# Minibinder design review: the *Marinomonas mediterranea* CobW domain protein

The target was the cobalamin synthesis CobW domain protein from *Marinomonas mediterranea*.

Target sequence: MKSEVLKIDAYIPSKPAAFSLSHHAGNIRSYCLVFDELLPEESFAYWLELMSTMRAENILRIKGIIEFKEKPDTPVIIHGVQQVVHPFVPMPEWPSEDTRSRLVVIGENLNGSEITVTFERYVGVRASLL

Starting binder sequence: SEEEREERKERMFKFMLRVLAVFHKIKGEKFFKKAAKLLREIRKVLYSKDPEKDFEKFKKKVKKYFDKIGVDFDPDD

Predicted complex (target, then binder):
């Protein structure tokens, strides 16, 4: 259980330098959103469903470690491939010292500013792109 | 045209943002499943043979649903 949690942290970077865009050819891009505050669970779930459904042709993968206002100290794993988003998986603890919620969106012809603007407008939490 | 297609996709996206905002305000858990279902339906409209006509039908369906549950919603706003 704990070793699987640690592998997930290595999979979702805390810093943009460790997540190299040099592996992207053509028009595929990776956007790492970092949040300085806890997220409202229901708004986030609606936003995620909206993006994974109505931008499904552009989004290849979504991954994240999120802590919700409703469930403090209980980070959850977000994992989606194209339009399929798996149930949130709770973790017993953060896998690293960086306890900021993070969401990585990998997509083709995807507008990073659209992602952050719609997130901030609907979810109400500022998202920083790394 | 490609520009017209993108503008229609944006209108449909913004429409769903308004629908989701309503669901979030009234009740969360049971309406999330309905919202997810509506999202899948409008996605089919996005790629349908006549998206403008099908979008108008979809807006009426959403209005009928909100009327049924006592929620005032203007589908043309």
């Amino acid at each position: 259980m704990k070793s699987e949690v640690l592998k997930i942290d290595a999979y979702i970077p805390s810093k943009p330098a460790a997540f190299s865009l040099s592996h992207h050819a053509g028009n595929i891009r990776s956007y790492c959103l970092v949040f300085d505050e806890l997220l409202p669970e229901e708004s986030f779930a609606y936003w995620l469903e909206l993006m994974s459904t109505m931008r499904a042709e552009n989004i290849l993968r979504i991954k994240g470690i999120i802590e919700f206002k409703e469930k403090p100290d209980t980070p959850v794993i977000i994992h989606g491939v194209q339009q399929v988003v798996h149930p949130f998986v709770p973790m017993p603890e953060w896998p690293s010292e960086d306890t900021r919620s993070r969401l990585v969106v990998i997509g083709e012809n995807l507008n990073g500013s659209e992602i952050t603007v719609t997130f901030e407008r609907y979810v109400g939490v500022r998202a920083s792109l790394l | 045209s490609e520009e017209e297609r993108e503008e229609r996709k944006e209108r449909m996206f913004k429409f769903m943002l308004r629908v989701l905002a309503v669901f979030h305000k009234i009740k969360g858990e049971k309406f999330f499943k309905k919202a997810a279902k509506l999202l899948r339906e409008i996605r089919k409209v996005l790629y349908s043979k006549d998206p403008e006509k099908d979008f108008e039908k979809f807006k009426k369906k959403v209005k009928k649903y909100f009327d049924k549950i006592g929620v005032d919603f203007d589908p043309d706003d």

The structures and outcomes below were all predicted by computation and, though plausible, have not been measured.

## The helix 2 face

The first mutant of the starting design, p.Phe32Asn, replaced a binder ring that lay against target Ala45, Tyr46 and Glu49, at a position with a backbone hydrogen bond to Tyr46. It was expected to reduce affinity, so the starting design remained the current lead. The mutant could not be placed reliably on the target. A small polar amide was probably a poor substitute for the ring's broad packing surface.

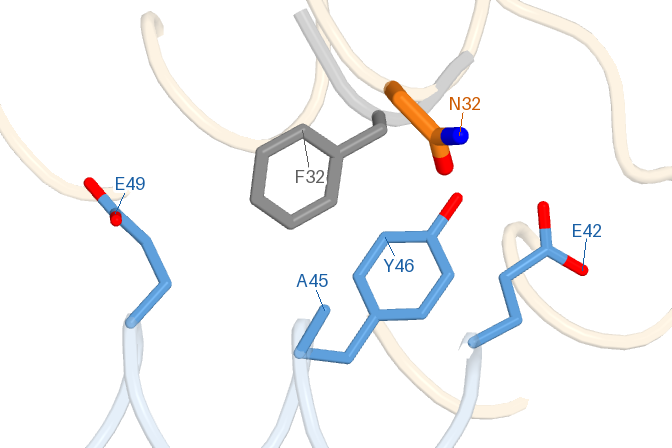
Binder p.Phe32Asn is overlaid on the earlier pose, with the old side chain gray, the new one orange, and target Glu42, Ala45, Tyr46 and Glu49 blue. The close-ups each come from a single predicted structure, whose polar contacts are dashed; the text goes by what most predictions agree on, which may be fewer bonds.

In p.Glu29Lys/p.Tyr47Lys, lysines replaced binder Glu29, which grazed target Glu42, and binder Tyr47, which packed against and hydrogen-bonded to target Glu57. Predicted affinity was about the same, and neither mutation was kept. Neither lysine held a steady target contact, while binder His24 lost its packing with target Tyr46 and binder Arg43 its bond to the target's Thr53 backbone. These losses did not explain the neutral result.

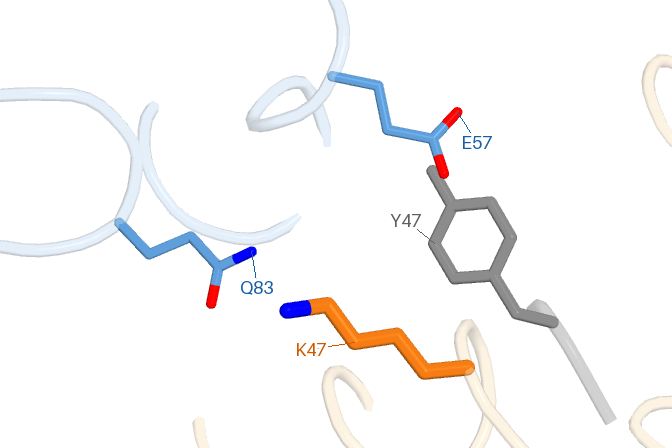
Binder p.Tyr47Lys is shown with target Glu57 and Gln83.

## The helix 1 face

Binder His24 rested against target Ser43 and Tyr46 before the mutation p.His24Gln. This change was expected to enhance affinity, and the mutant became the current lead. Glutamine kept that packing and added hydrogen bonds to target Ser43 and Tyr122. Its flexible amide, both a donor and an acceptor, probably reached partners that the stiffer ring could not.

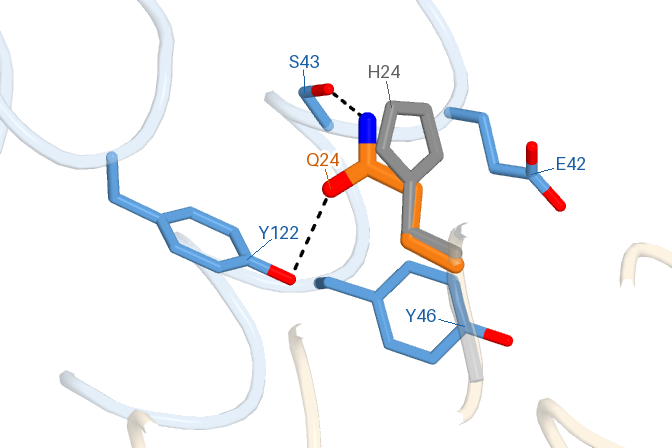
Binder p.His24Gln is shown with target Glu42, Ser43, Tyr46 and Tyr122.

The mutant p.Phe13Trp/p.Tyr47Lys altered binder Phe13, nestled among target Leu50, Met51, Met54 and Arg55, and binder Tyr47, hydrogen-bonded to target Glu57. A large reduction in affinity was expected, and the pair was dropped. No dependable binding arrangement emerged. Because p.Tyr47Lys had been tolerated in another pairing, the likelier cause was tryptophan crowding a site that suited phenylalanine, though it was never tested alone.

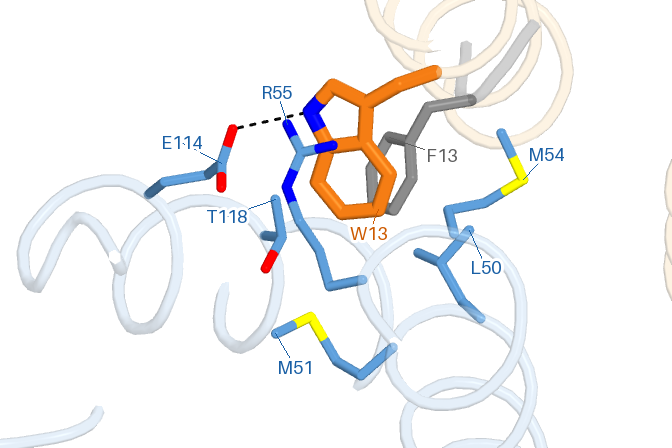
Binder p.Phe13Trp is shown with target Leu50, Met51, Met54, Arg55, Glu114 and Thr118.

Next, p.Leu20Lys changed a binder leucine that touched target Tyr46, Leu50 and Tyr122 and had a backbone hydrogen bond to Tyr122. It was expected to reduce affinity sharply, leaving the current lead in place. The mutant's position on the target was uncertain. Burying a charged amine among aromatic and aliphatic side chains would probably strip away its water with little compensation.

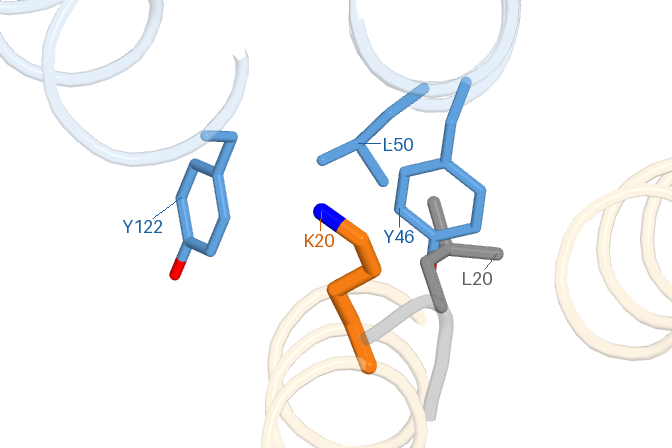
Binder p.Leu20Lys is shown with target Tyr46, Leu50 and Tyr122.

## Helix 2 and the adjoining loop

Binder Arg43 leaned on target Thr53 and hydrogen-bonded to its backbone. Its replacement, p.Arg43Leu, was expected to reduce affinity and was set aside. Leucine only brushed target Thr53, presumably lacking arginine's reach and side-chain donors. A new backbone hydrogen bond from binder Gly28 to target Glu42 and a salt bridge from binder Arg40 to target Glu49 did not appear to compensate.

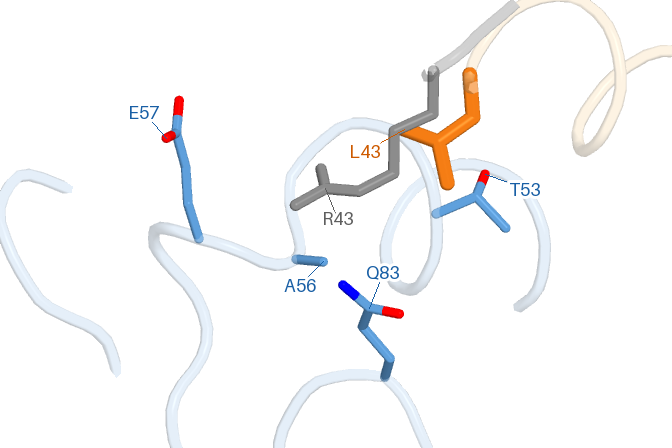
Binder p.Arg43Leu is shown with target Thr53, Ala56, Glu57 and Gln83.

The mutation p.Phe32Lys returned to the binder ring covering target Ala45, Tyr46 and Glu49. Reduced affinity was expected, so the current lead stood. Lysine formed a salt bridge with target Glu42, and contacts shifted widely: binder Arg5 paired with target Glu57, but binder Glu10 parted from target Arg55 and binder Phe23 from target Tyr46. Together with the asparagine result, this suggested that position 32 needed nonpolar surface more than a polar partner.

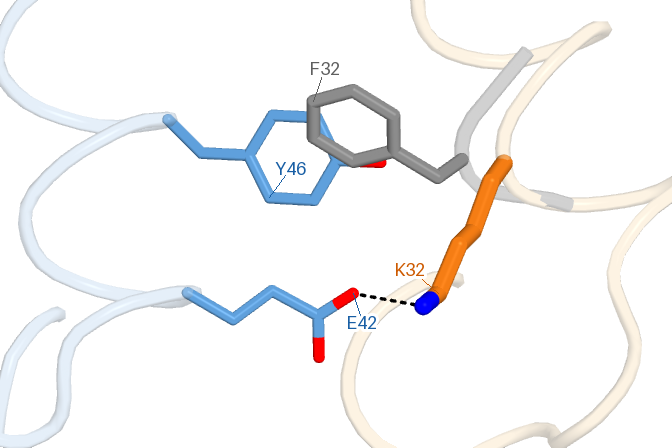
Binder p.Phe32Lys is shown with target Glu42 and Tyr46, with the old binder overlaid on the new pose.

With p.Ala36Leu, a binder alanine touching target Glu49 became larger and branched. The mutant was expected to reduce affinity and was not retained. Leucine met the same glutamate, but binder Phe32 exchanged target Glu49 for Glu42, and binder Phe23 and Leu39 lost target Tyr46 and Thr53, respectively. Despite new polar contacts from binder Arg40 and Arg43, the branched side chain may have unsettled neighboring packing.

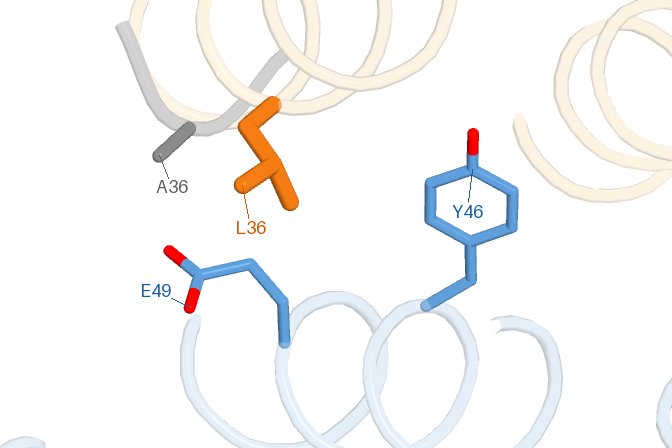
Binder p.Ala36Leu is shown with target Tyr46 and Glu49.

The mutant p.Lys27Gly/p.Ala36Lys changed binder Lys27, a loop residue that skimmed target Glu42, along with the same alanine beside target Glu49. Together the mutations were expected to enhance affinity, and both entered the current lead. Binder Gly27 still only skimmed target Glu42, but its neighbor Gly28 gained a backbone hydrogen bond to that residue. Binder Lys36 packed against target Glu49 without a salt bridge. Glycine may have freed the loop, and an unbranched, positive side chain may have suited the acidic surface, but their contributions could not be separated.

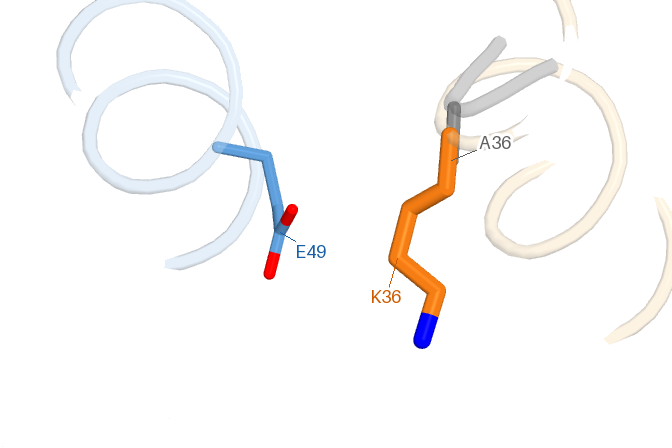
Binder p.Ala36Lys is shown with target Glu49.

## The two ends of the helix 1 face

In the current lead, binder Gln24 hydrogen-bonded to target Ser43 and lay against Ser43 and Tyr46. The mutation p.Gln24Tyr was expected to reduce affinity greatly and was discarded. Tyrosine touched target Glu42 and Ser43, giving up the hydrogen bond and the Tyr46 contact. Farther away, binder Arg43 lost a salt bridge to target Glu57. The ring was probably too bulky to sit where glutamine had.

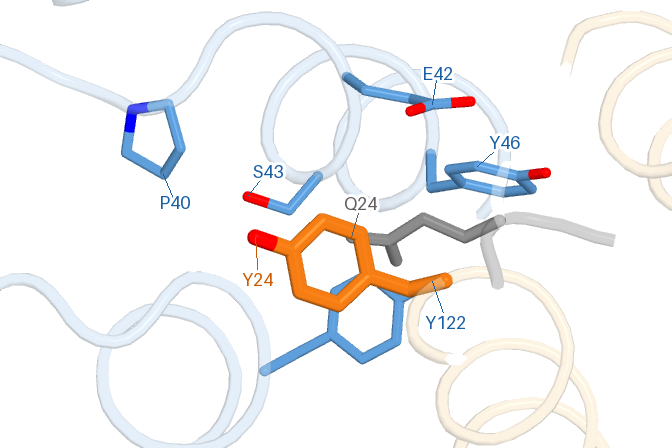
Binder p.Gln24Tyr is shown with target Pro40, Glu42, Ser43, Tyr46 and Tyr122.

The same glutamine, with its contacts to target Ser43 and Tyr46, was replaced in p.Gln24Trp. Expected affinity again fell steeply, and glutamine stayed. Tryptophan packed against target Ser43, Tyr46 and Tyr122 but made no hydrogen bond. Both aromatic mutants suggested that a slim polar side chain fitted here better than a large ring.

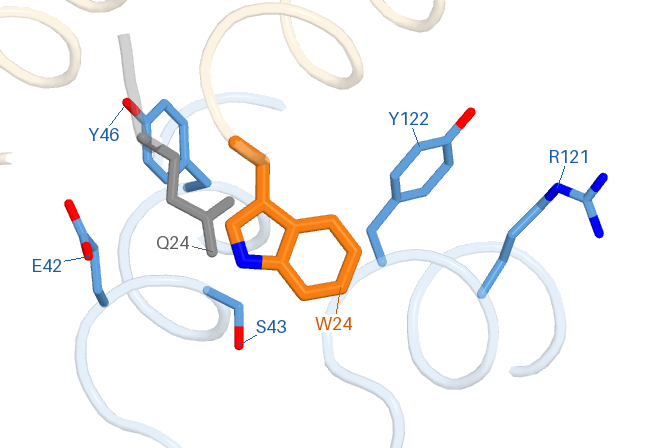
Binder p.Gln24Trp is shown with target Glu42, Ser43, Tyr46, Arg121 and Tyr122.

Toward the other end of the helix, p.Lys9Arg altered a binder lysine that formed a salt bridge with target Glu57. Affinity was expected to remain essentially unchanged, and the current lead was kept. Arginine found no lasting target partner, which suggested that this salt bridge had contributed little.

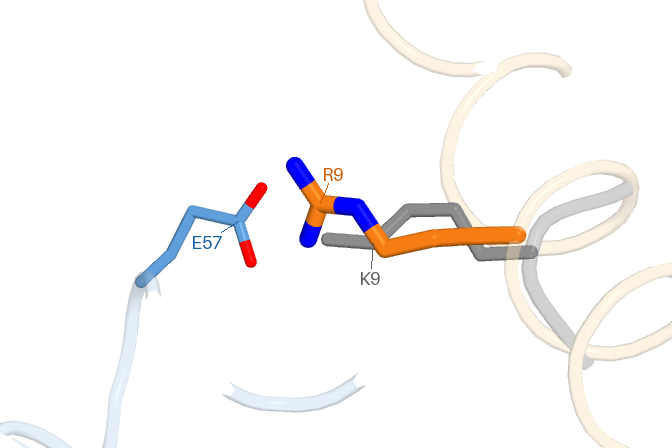
Binder p.Lys9Arg is shown with target Glu57.

## The patch around target Tyr46 and Leu50

The mutant p.Phe31Ala/p.Ala35Gly changed binder Phe31, in glancing contact with target Tyr46, and binder Ala35, seated against that ring. It was expected to reduce affinity substantially and went no further. Binder Ala31 made a backbone hydrogen bond to target Tyr46, but binder Gly35 scarcely reached the ring, and hydrogen bonds to target Glu42 and Thr53 disappeared. Lost bulk and glycine's poor helix propensity may have loosened helix 2, though neither mutation was isolated.

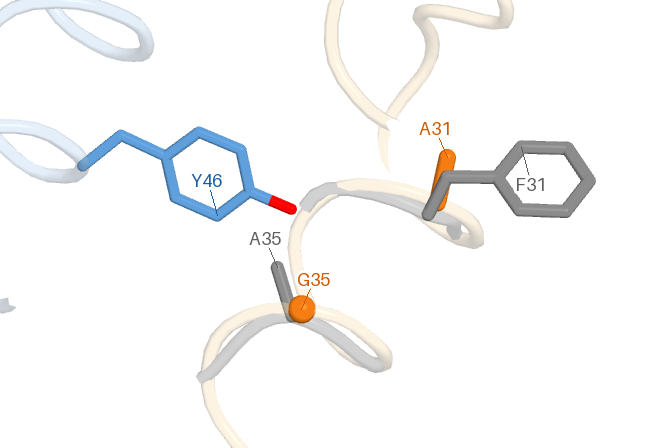
Binder p.Phe31Ala/p.Ala35Gly is shown with target Tyr46, with the old binder overlaid on the new pose.

In p.Ala35Phe, the binder alanine against target Tyr46 became aromatic. A large enhancement of affinity was expected, making this mutant the current lead. Phenylalanine reached both Tyr46 and Leu50 of the target, probably filling hydrophobic space that alanine had left open. Binder Phe13 also gained contact with target Glu114. Binder Gln24 lost its hydrogen bond to target Ser43, so that particular bond appeared dispensable.

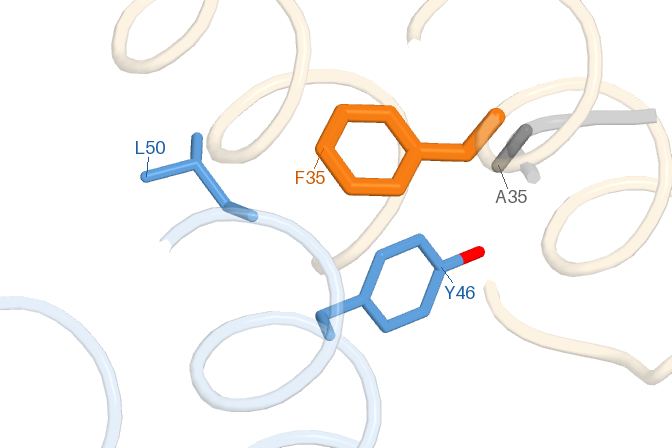
Binder p.Ala35Phe is shown with target Tyr46 and Leu50.

Binder Leu20 still spanned target Tyr46, Leu50 and Tyr122 when p.Leu20Ala was tried. The mutation was expected to reduce affinity and was not carried forward. Alanine retained only target Tyr122, through packing and a backbone hydrogen bond, while binder Met16 lost target Met54. Taken with the lysine mutant, this implied a need for both size and hydrophobicity at position 20.

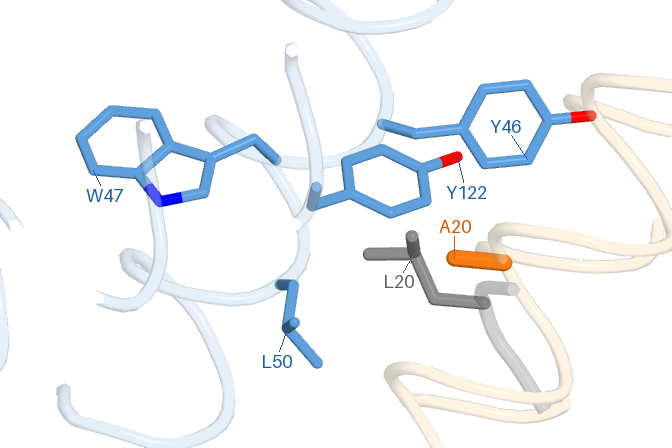
Binder p.Leu20Ala is shown with target Tyr46, Trp47, Leu50 and Tyr122.

The mutant p.Phe35Gln/p.Leu39Val replaced binder Phe35, against target Tyr46 and Leu50, and binder Leu39, against target Glu49, Leu50, Thr53 and Met54. The pair was expected to reduce affinity severely, so the current lead held. Glutamine kept target Tyr46 and hydrogen-bonded to Tyr122 but lost Leu50, while valine kept only target Leu50 and Thr53. Thinner hydrophobic packing probably outweighed the new bond, although each mutation's share was unknown.

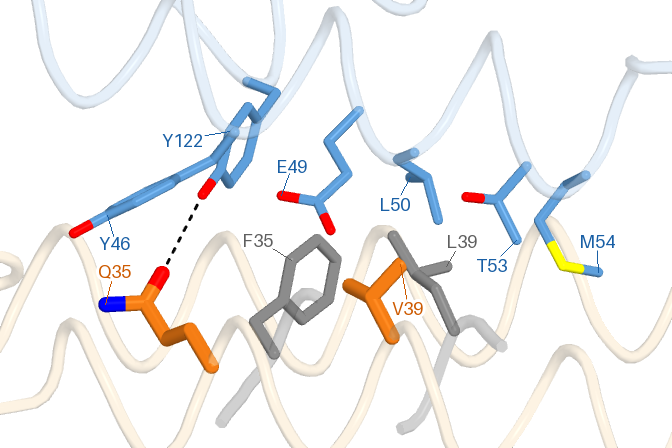
Binder p.Phe35Gln/p.Leu39Val is shown with target Tyr46, Glu49, Leu50, Thr53, Met54 and Tyr122.

## The whole interface

The best design overall carried p.His24Gln/p.Lys27Gly/p.Ala35Phe/p.Ala36Lys. These mutations were expected to enhance affinity greatly over the start, and the interface was modelled with confidence.

Final binder sequence: SEEEREERKERMFKFMLRVLAVFQKIGGEKFFKKFKKLLREIRKVLYSKDPEKDFEKFKKKVKKYFDKIGVDFDPDD

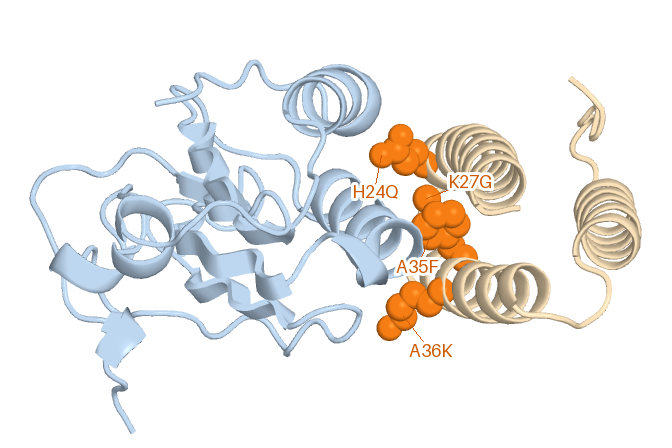
The final complex is shown with the target pale blue, the binder pale orange, and side chains that differ from the start as orange spheres.

The predictions favored hydrophobic coverage of target Tyr46, Leu50, Met54 and Tyr122. Binder phenylalanines at 13, 32 and 35 and leucines at 20 and 39 carried this surface, supported by Met16, Leu17, Phe23 and Ile42, which were never varied. The evidence was clearest at 20, 32 and 35, since 13 and 39 changed only in double mutants.

Around that center, the predictions favored a slim amide at binder position 24, near target Ser43 and Tyr122, and arginine at binder position 43, reaching target Thr53, Glu57 and Gln83. Binder Gly27 and Lys36 were favored as a pair, while positions 9, 29 and 47 showed some tolerance for change.

The binder changes to avoid, on these predictions, were lysine or alanine at 20, large aromatics at 24, polar residues at 32, and leucine at 36 or 43. Paired mutations also cautioned against tryptophan at 13 and smaller side chains at 31, 35 and 39. New hydrogen bonds and salt bridges did not restore predicted affinity where central packing had been given up.